Reading a modelled binder against a redoxin domain, one change at a time

The target is a redoxin domain-containing protein from Actinomycetota; proteins of this family typically have a thioredoxin-like fold and use cysteine residues in redox chemistry. The binder is a minibinder of 84 residues. Every structure and every effect described here is computed from modelled interfaces, not measured in an experiment, so whether any design really binds is unknown.

Target sequence: MLGSGDRAPSFSLDGVADPWSDGPAVLVFFKVTCPVCQLAAPKVQLLADGGARVVAVGEDPPEKLEKYAAKYGQRVPTVSEDPPYAVSEAFGLDAVPTVILVGTDGVIADAVAGWDRDGWNRVAAAAGTRPVSEAGDGLPAFRPG

Starting binder sequence: NRLEIYRMFDALFDRFGDELEDLWDEAVKNPDDFPDVFEELLKNVNFSDETAEKLAKLMELMYEFFWYDDPSVFDEILELFREL

The target site centres on a loop and helix start running from Lys31 through Cys34 and Pro35 to Leu39. Around it lie Lys64, Lys71 and Tyr72, the acidic Glu59 and Glu89, and two loops, Leu93 to Val96 and Arg143 to Gly145. It therefore offers nonpolar surface, both charges and exposed backbone. The binder meets it with the start of its chain, helix 1, helix 2 and helix 4. Each step below changes the incumbent, the best design so far.

The first step is R2N. Binder Arg2, at the start of helix 1, shares a backbone-to-backbone hydrogen bond with target Asp94, rests against Pro144, and uses its side chain to hydrogen-bond the backbone of Gly145. What happens with Asn there?

Prediction: the modelled interaction gets weaker, and the incumbent stays. Asn2 keeps both hydrogen bonds but touches Ala95 instead of Pro144. Asn is shorter and uncharged, so lost reach is a likely reason.

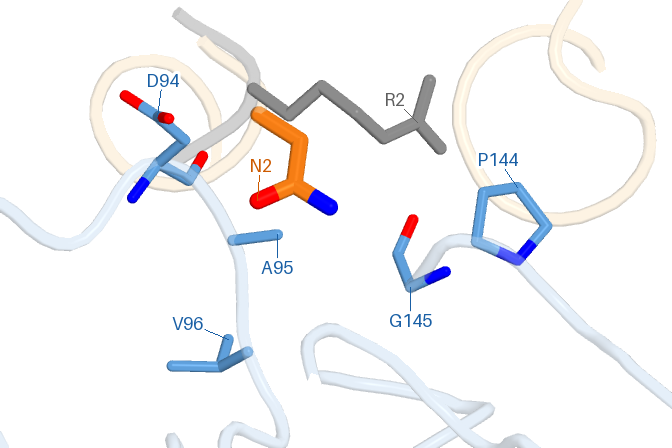
The R2N change, with the old side chain gray, the new one orange, and the target's Asp94, Ala95, Val96, Pro144 and Gly145 blue. Here and below, any dashes link polar atoms that lie close in one sampled model; a bond that most other predictions lack is treated as absent in the text.

The next step pairs Y6H with V28I. Tyr6, on helix 1, lies over target Lys31, Cys34, Pro35, Val96 and Gly145; Val28, on helix 2, touches Pro35. Do the two changes help together?

Prediction: the modelled interaction gets stronger, and both changes carry forward. His6 keeps all of Tyr6's contacts except Pro35, which Ile28 still touches and binder Phe66 now reaches. Ile's extra nonpolar bulk beside proline may help, but the pair is not separated.

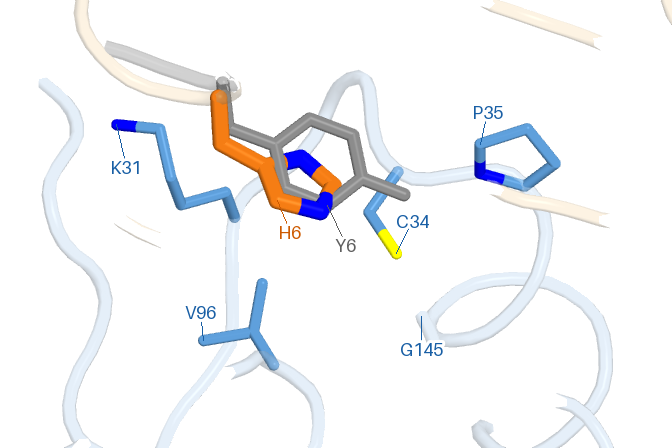
The Y6H change, shown with target residues Lys31, Cys34, Pro35, Val96 and Gly145.

Now P71E, on helix 5. Pro71 has no lasting contact with the target. Does a charge matter here?

Prediction: the modelled interaction holds steady, and the incumbent is kept. Glu71 does not engage the target either, which probably explains the small effect.

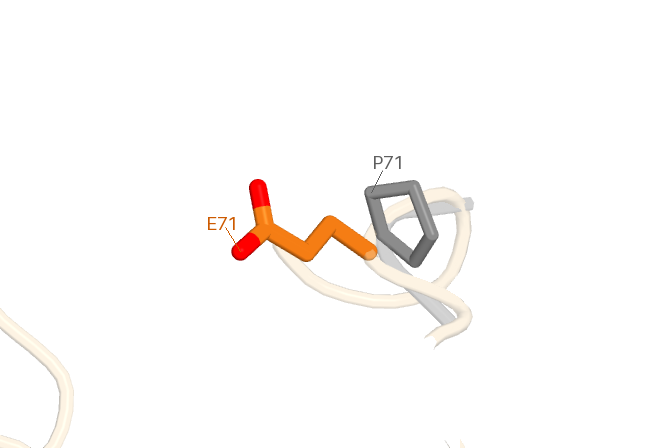
The P71E change, with no target residue close enough to be drawn.

Two helix 2 residues change next, E21A and I28E. Glu21 touches target Thr33 and forms a salt bridge with Lys64; Ile28 touches Pro35. What is the cost of losing both side chains?

Prediction: almost none, as the modelled interaction stays about level; the incumbent remains. Neither Ala21 nor Glu28 holds a target contact, and binder Trp24 loses its hydrogen bond to the backbone of Thr33. Arg7 and Phe9 gain contacts with Lys31 and Thr33, which may offset the losses.

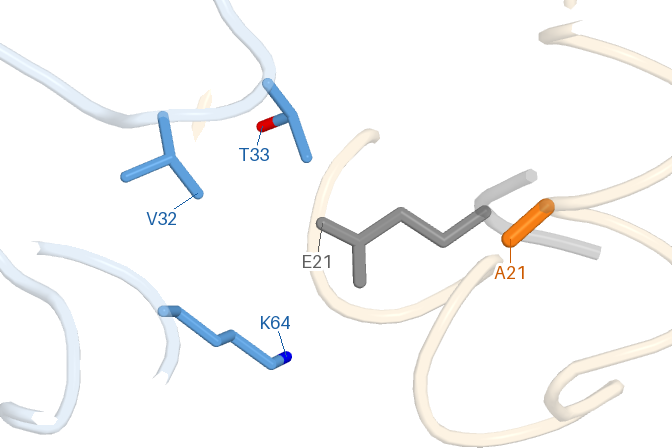
The E21A change, shown with target residues Val32, Thr33 and Lys64.

On helix 4, the step is Y63D with Y68M. Tyr63 rests against target Pro35, while Tyr68 only grazes Arg143. How does the interface respond?

Prediction: the modelled interaction gets much weaker, so neither change is kept. Asp63 has no lasting contact, Met68 merely grazes Pro144, and Glu21 and Trp24 lose polar contacts. A charged Asp is a plausible misfit beside nonpolar Pro35, though the pair is not separated.

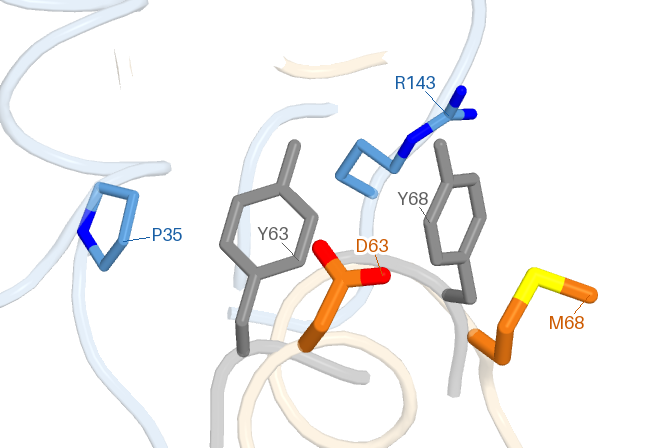
The Y68M and Y63D changes, shown with target residues Pro35 and Arg143.

Four changes arrive together: D18N, E21A, F65Y and F66V. Asp18 sits near target Lys64, and Glu21 touches Thr33 and pairs with Lys64. Phe65 grazes Pro144; Phe66 covers Pro35 and Gly145 and shares a backbone-to-backbone hydrogen bond with Gly145. Can the interface absorb all four?

Prediction: not fully; the modelled interaction gets weaker, and the incumbent stands. Val66 keeps every listed contact of Phe66, and Tyr65 still grazes Pro144, but Asn18 and Ala21 hold nothing. Lost negative charge near Lys64 is a possible reason, though E21A was tolerated in an earlier pair.

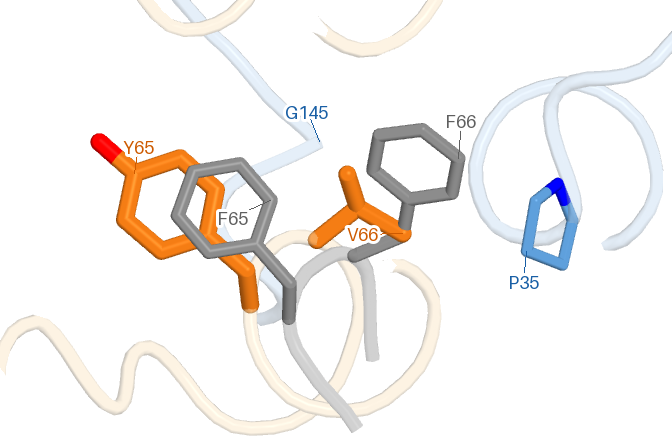
The F66V and F65Y changes, shown with target residues Pro35 and Gly145.

The next step is D25N alone. Asp25, on helix 2, forms a salt bridge with target Lys71. Is giving up its charge costly?

Prediction: on the contrary, the modelled interaction gets stronger, and Asn25 joins the incumbent. Asn25 hydrogen-bonds target Gln38, while neighbouring Glu26 takes over the salt bridge with Lys71. Serving both polar partners at once is the likely gain.

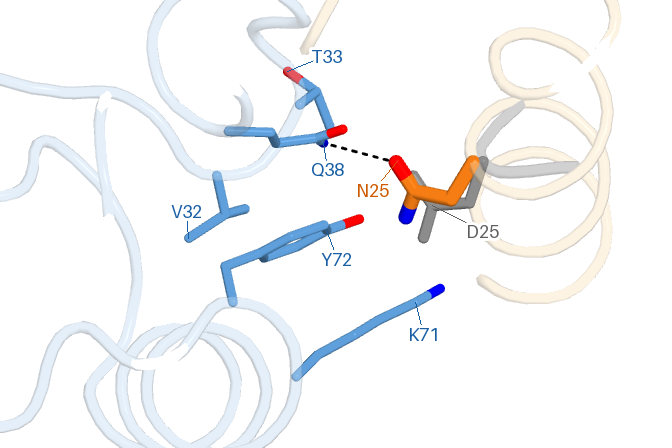
The D25N change, shown with target residues Val32, Thr33, Gln38, Lys71 and Tyr72.

Here R2F comes with N25S. Arg2 now touches Ala95 as well as Pro144 and keeps its hydrogen bonds to Asp94 and Gly145; Asn25 bonds Gln38. What would Phe and Ser do?

Prediction: the modelled interaction gets much weaker, leaving the incumbent in place. Phe2 still covers Ala95 and Pro144 but loses the bond to the Gly145 backbone, and Ser25 only brushes Lys71 and Tyr72. Phe's nonpolar side chain cannot replace that hydrogen bond, a likely part of the cost.

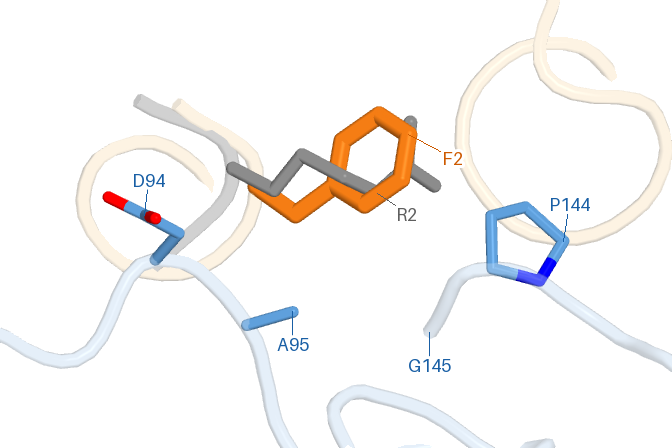
The R2F change, shown with target residues Asp94, Ala95, Pro144 and Gly145.

Next come N1E and N25W. Asn1, in the opening loop, uses its side chain to hydrogen-bond the backbone of target Leu93 and also touches Asp94; Asn25 bonds Gln38. Does a large aromatic residue at 25 pay off?

Prediction: in this pair, the modelled interaction gets weaker, and the incumbent holds. Trp25 spreads over Val32, Lys67, Tyr68, Lys71 and Tyr72, yet this added contact does not rescue the design. Glu1 only grazes Asp94, where like charges may repel.

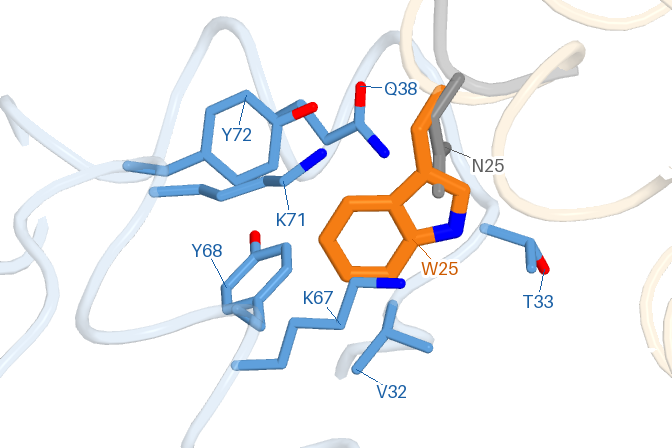
The N25W change, shown with target residues Val32, Thr33, Gln38, Lys67, Tyr68, Lys71 and Tyr72.

Both helix 1 arginines change in R2L with R7H. Arg2 has the contacts already described; Arg7 forms salt bridges with target Glu59 and Glu89 and touches Tyr85. Can Leu and His stand in?

Prediction: the modelled interaction gets much weaker, and both arginines stay. Leu2 shifts to Leu93, Asp94, Ala95 and Val96, His7 touches Pro84 and Tyr85, and Leu3 loses its bond to Asp94. The missing salt bridges to two acidic residues likely contribute, but the changes are not separated.

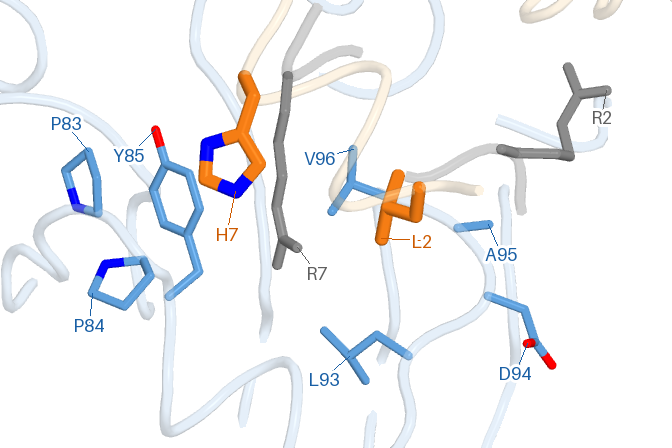
The R2L and R7H changes, shown with target residues Pro83, Pro84, Tyr85, Leu93, Asp94, Ala95 and Val96.

R2N returns, alone, on the improved incumbent. Arg2 still touches Ala95 and Pro144 and bonds Asp94 and Gly145. Does the new background change the answer?

Prediction: the direction is the same but the drop is larger: the modelled interaction gets much weaker, and Arg2 remains. Asn2 keeps the hydrogen bonds and Ala95 but again loses Pro144, consistent with a side chain that is too short. Binder Asp10 also loses its hydrogen bond to Thr33.

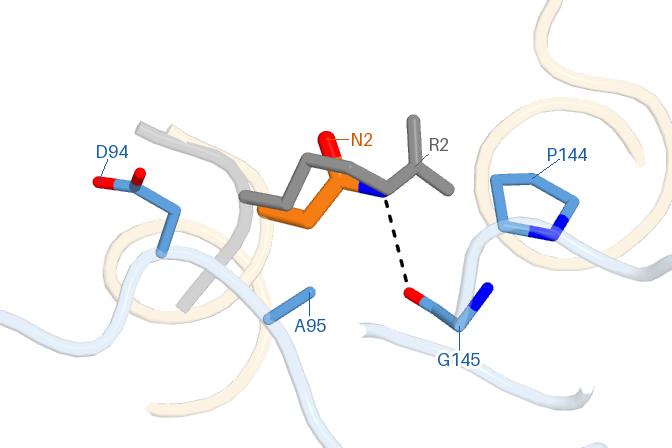
The R2N change on the later design, shown with target residues Asp94, Ala95, Pro144 and Gly145.

Consider N1M with L12I. Asn1 bonds the Leu93 backbone and touches Asp94; Leu12, on helix 1, has no lasting target contact. Is the Asn1 bond essential?

Prediction: apparently not, since the modelled interaction is about unchanged; the incumbent is retained. Met1 just grazes Asp94, and Ile12 stays out of contact. Trp24 gains contact with Thr33 as Asp10 loses some with Lys31, which may balance out.

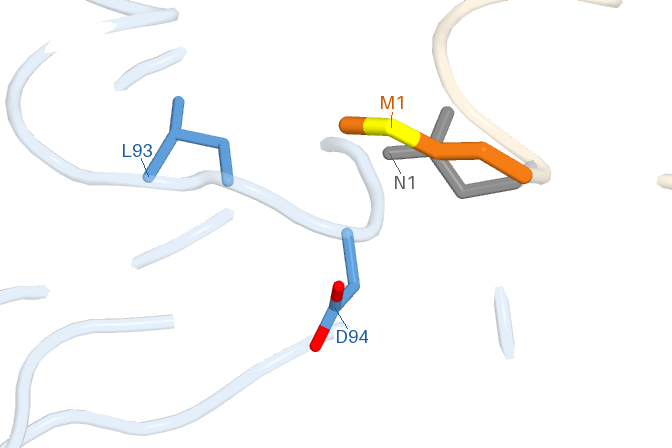
The N1M change, shown with target residues Leu93 and Asp94.

This step joins I28Q and F65D. Ile28 touches target Pro35, and Phe65 lightly meets Pro144 and Gly145. How well are polar replacements tolerated?

Prediction: poorly as a pair; the modelled interaction gets much weaker, and neither is adopted. Gln28 grazes Pro35 and Gln38, Asp65 grazes Pro144, and Glu26 loses its salt bridge with Lys71. A charge beside nonpolar Pro144 may hurt, while the share due to Gln28 is unclear.

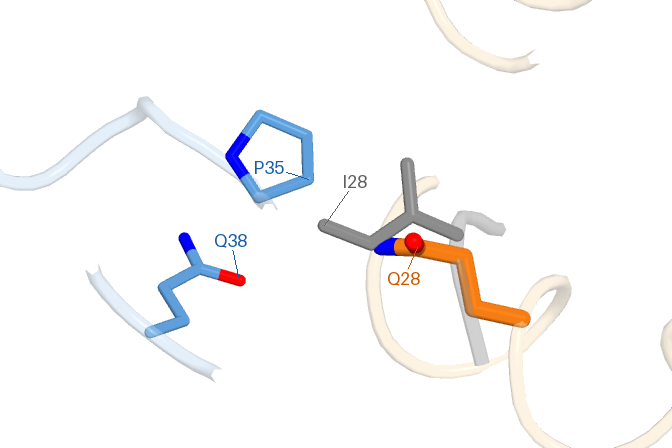
The I28Q change, shown with target residues Pro35 and Gln38.

Position 25 is tested alone with N25T. Asn25 hydrogen-bonds target Gln38. Is Thr, also small and polar, an adequate substitute?

Prediction: no, the modelled interaction gets weaker, and Asn25 stays. Thr25 only brushes Lys71 and Tyr72, and Glu26 loses its salt bridge with Lys71. Losing both polar links is the likely reason.

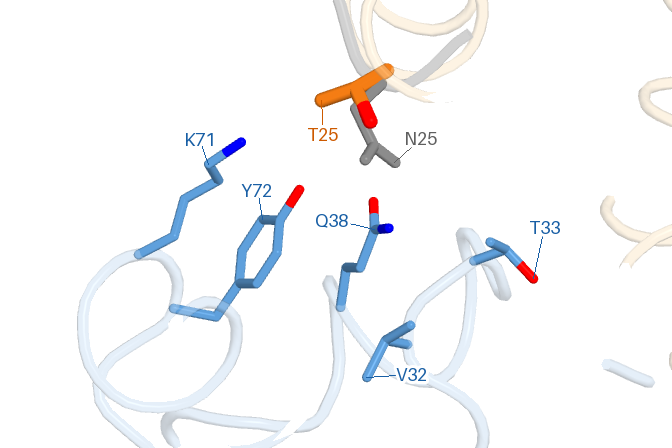
The N25T change, shown with target residues Val32, Thr33, Gln38, Lys71 and Tyr72.

Four changes combine again: H6N, N25E, Y63F and F66L. His6 touches target Lys31, Cys34, Val96 and Gly145; Asn25 bonds Gln38; Tyr63 grazes Pro35; Phe66 covers Pro35 and Gly145 and bonds Gly145 through its backbone. Is this set better or worse?

Prediction: the modelled interaction gets stronger, and all four carry forward. Asn6 touches only Cys34, Glu25 pairs with Lys71, Phe63 settles against Pro35, and Leu66 keeps Gly145 but loses Pro35. Nonpolar Phe63 beside proline is a plausible contributor, yet no single change can take the credit.

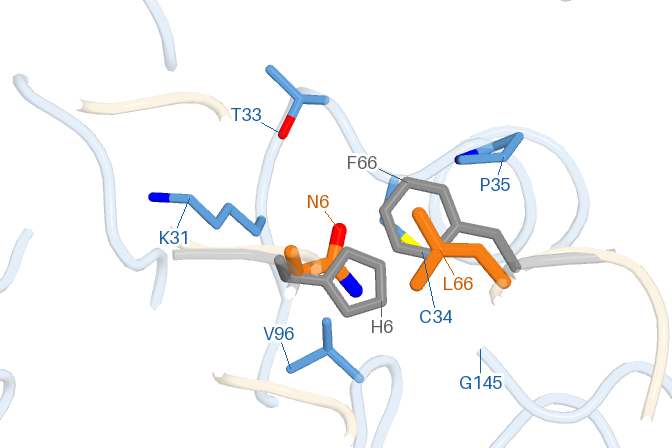
The H6N and F66L changes, shown with target residues Lys31, Thr33, Cys34, Pro35, Val96 and Gly145.

The following step is L12I with D69G. Leu12 remains out of contact, and Asp69, in the loop after helix 4, grazes target Pro144. Can such peripheral changes matter?

Prediction: they can, as the modelled interaction gets stronger and both are kept. Ile12 still makes no contact and Gly69 still grazes Pro144, but Asn6 gains a hydrogen bond to Thr33 and Leu66 regains Pro35. Removing a charge beside Pro144 may help, though the pair is not separated.

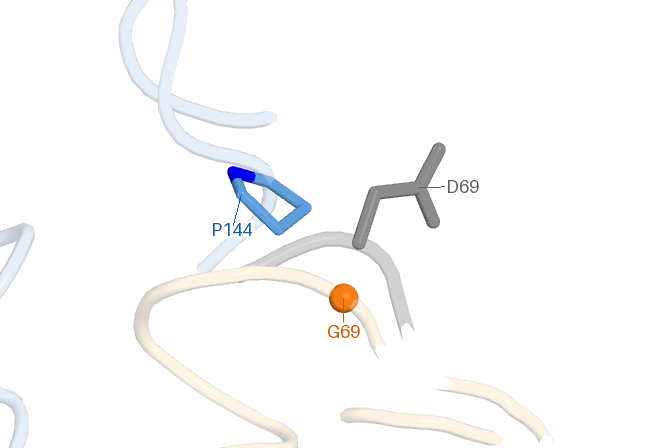
The D69G change, shown with target residue Pro144.

Now L3F, N6Y, R7Q and L66I go in together. Leu3 touches target Glu59, Leu93 and Val96 and shares a backbone-to-backbone bond with Asp94; Asn6 bonds Thr33 and touches Cys34. Arg7 pairs with Glu59 and Glu89 and touches Tyr85, and Leu66 covers Pro35 and Gly145. Does more aromatic surface on helix 1 help?

Prediction: not in this set; the modelled interaction gets much weaker, and the incumbent survives. Phe3 moves to Tyr85, Ser88 and Val96, Tyr6 covers Lys31, Cys34 and Val96, Gln7 keeps only Tyr85, and Ile66 matches Leu66. Uncharged Gln7 cannot form the salt bridges, a likely part of the loss.

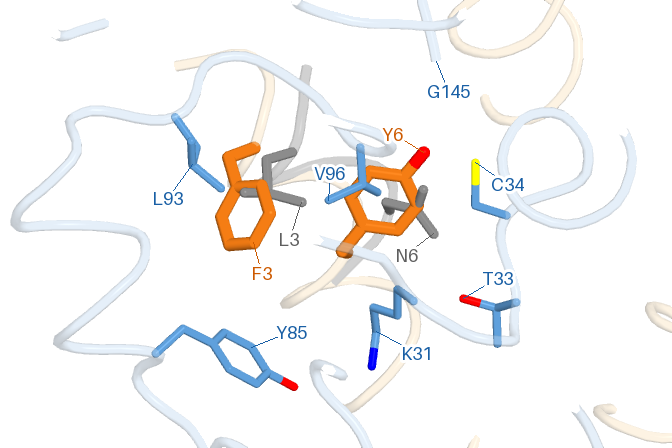
The L3F and N6Y changes, shown with target residues Lys31, Thr33, Cys34, Tyr85, Leu93, Val96 and Gly145.

The incumbent is therefore the overall best. It carries Y6N, L12I, D25E, V28I, Y63F, F66L and D69G relative to the start, and its modelled interaction is much stronger than the starting design's.

Final binder sequence: NRLEINRMFDAIFDRFGDELEDLWEEAIKNPDDFPDVFEELLKNVNFSDETAEKLAKLMELMFEFLWYGDPSVFDEILELFREL

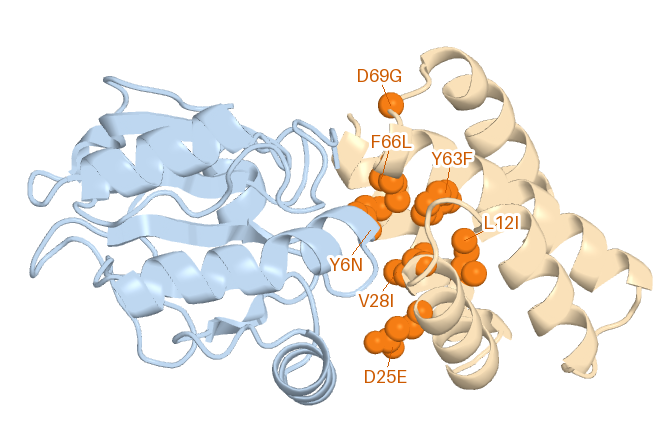
The whole final complex, with the target pale blue, the binder pale orange, and the side chains that differ from the start as orange spheres.

What does this target want from a binder? The predictions most clearly favor Arg at position 2: Asn alone is weaker twice, and Phe and Leu fare badly in pairs. Only Arg combines contact with Pro144 and a side-chain bond to Gly145. Arg also looks favored at 7, facing Glu59 and Glu89, although His and Gln were tried only alongside other changes.

Near Lys71 and Gln38, position 25 needs a polar partner that truly engages. Asn beats Asp alone, Thr is weaker than Asn, and Glu succeeds within a group. Glu21 faces Lys64, but its value is uncertain.

Around Pro35, the predictions favor nonpolar side chains at 63 and 66, with Phe and Leu in the final design. Ile28 fits too, though Glu there was tolerated in one pair. At position 6, small polar Asn reaches Thr33 and Cys34, and larger contact area from Tyr is not clearly better. Trp24 and Trp67 also line this region, but were never varied.

What to avoid, provisionally, is negative charge at 63, 65 or 69, beside the prolines, and trading specific polar links for sheer bulk.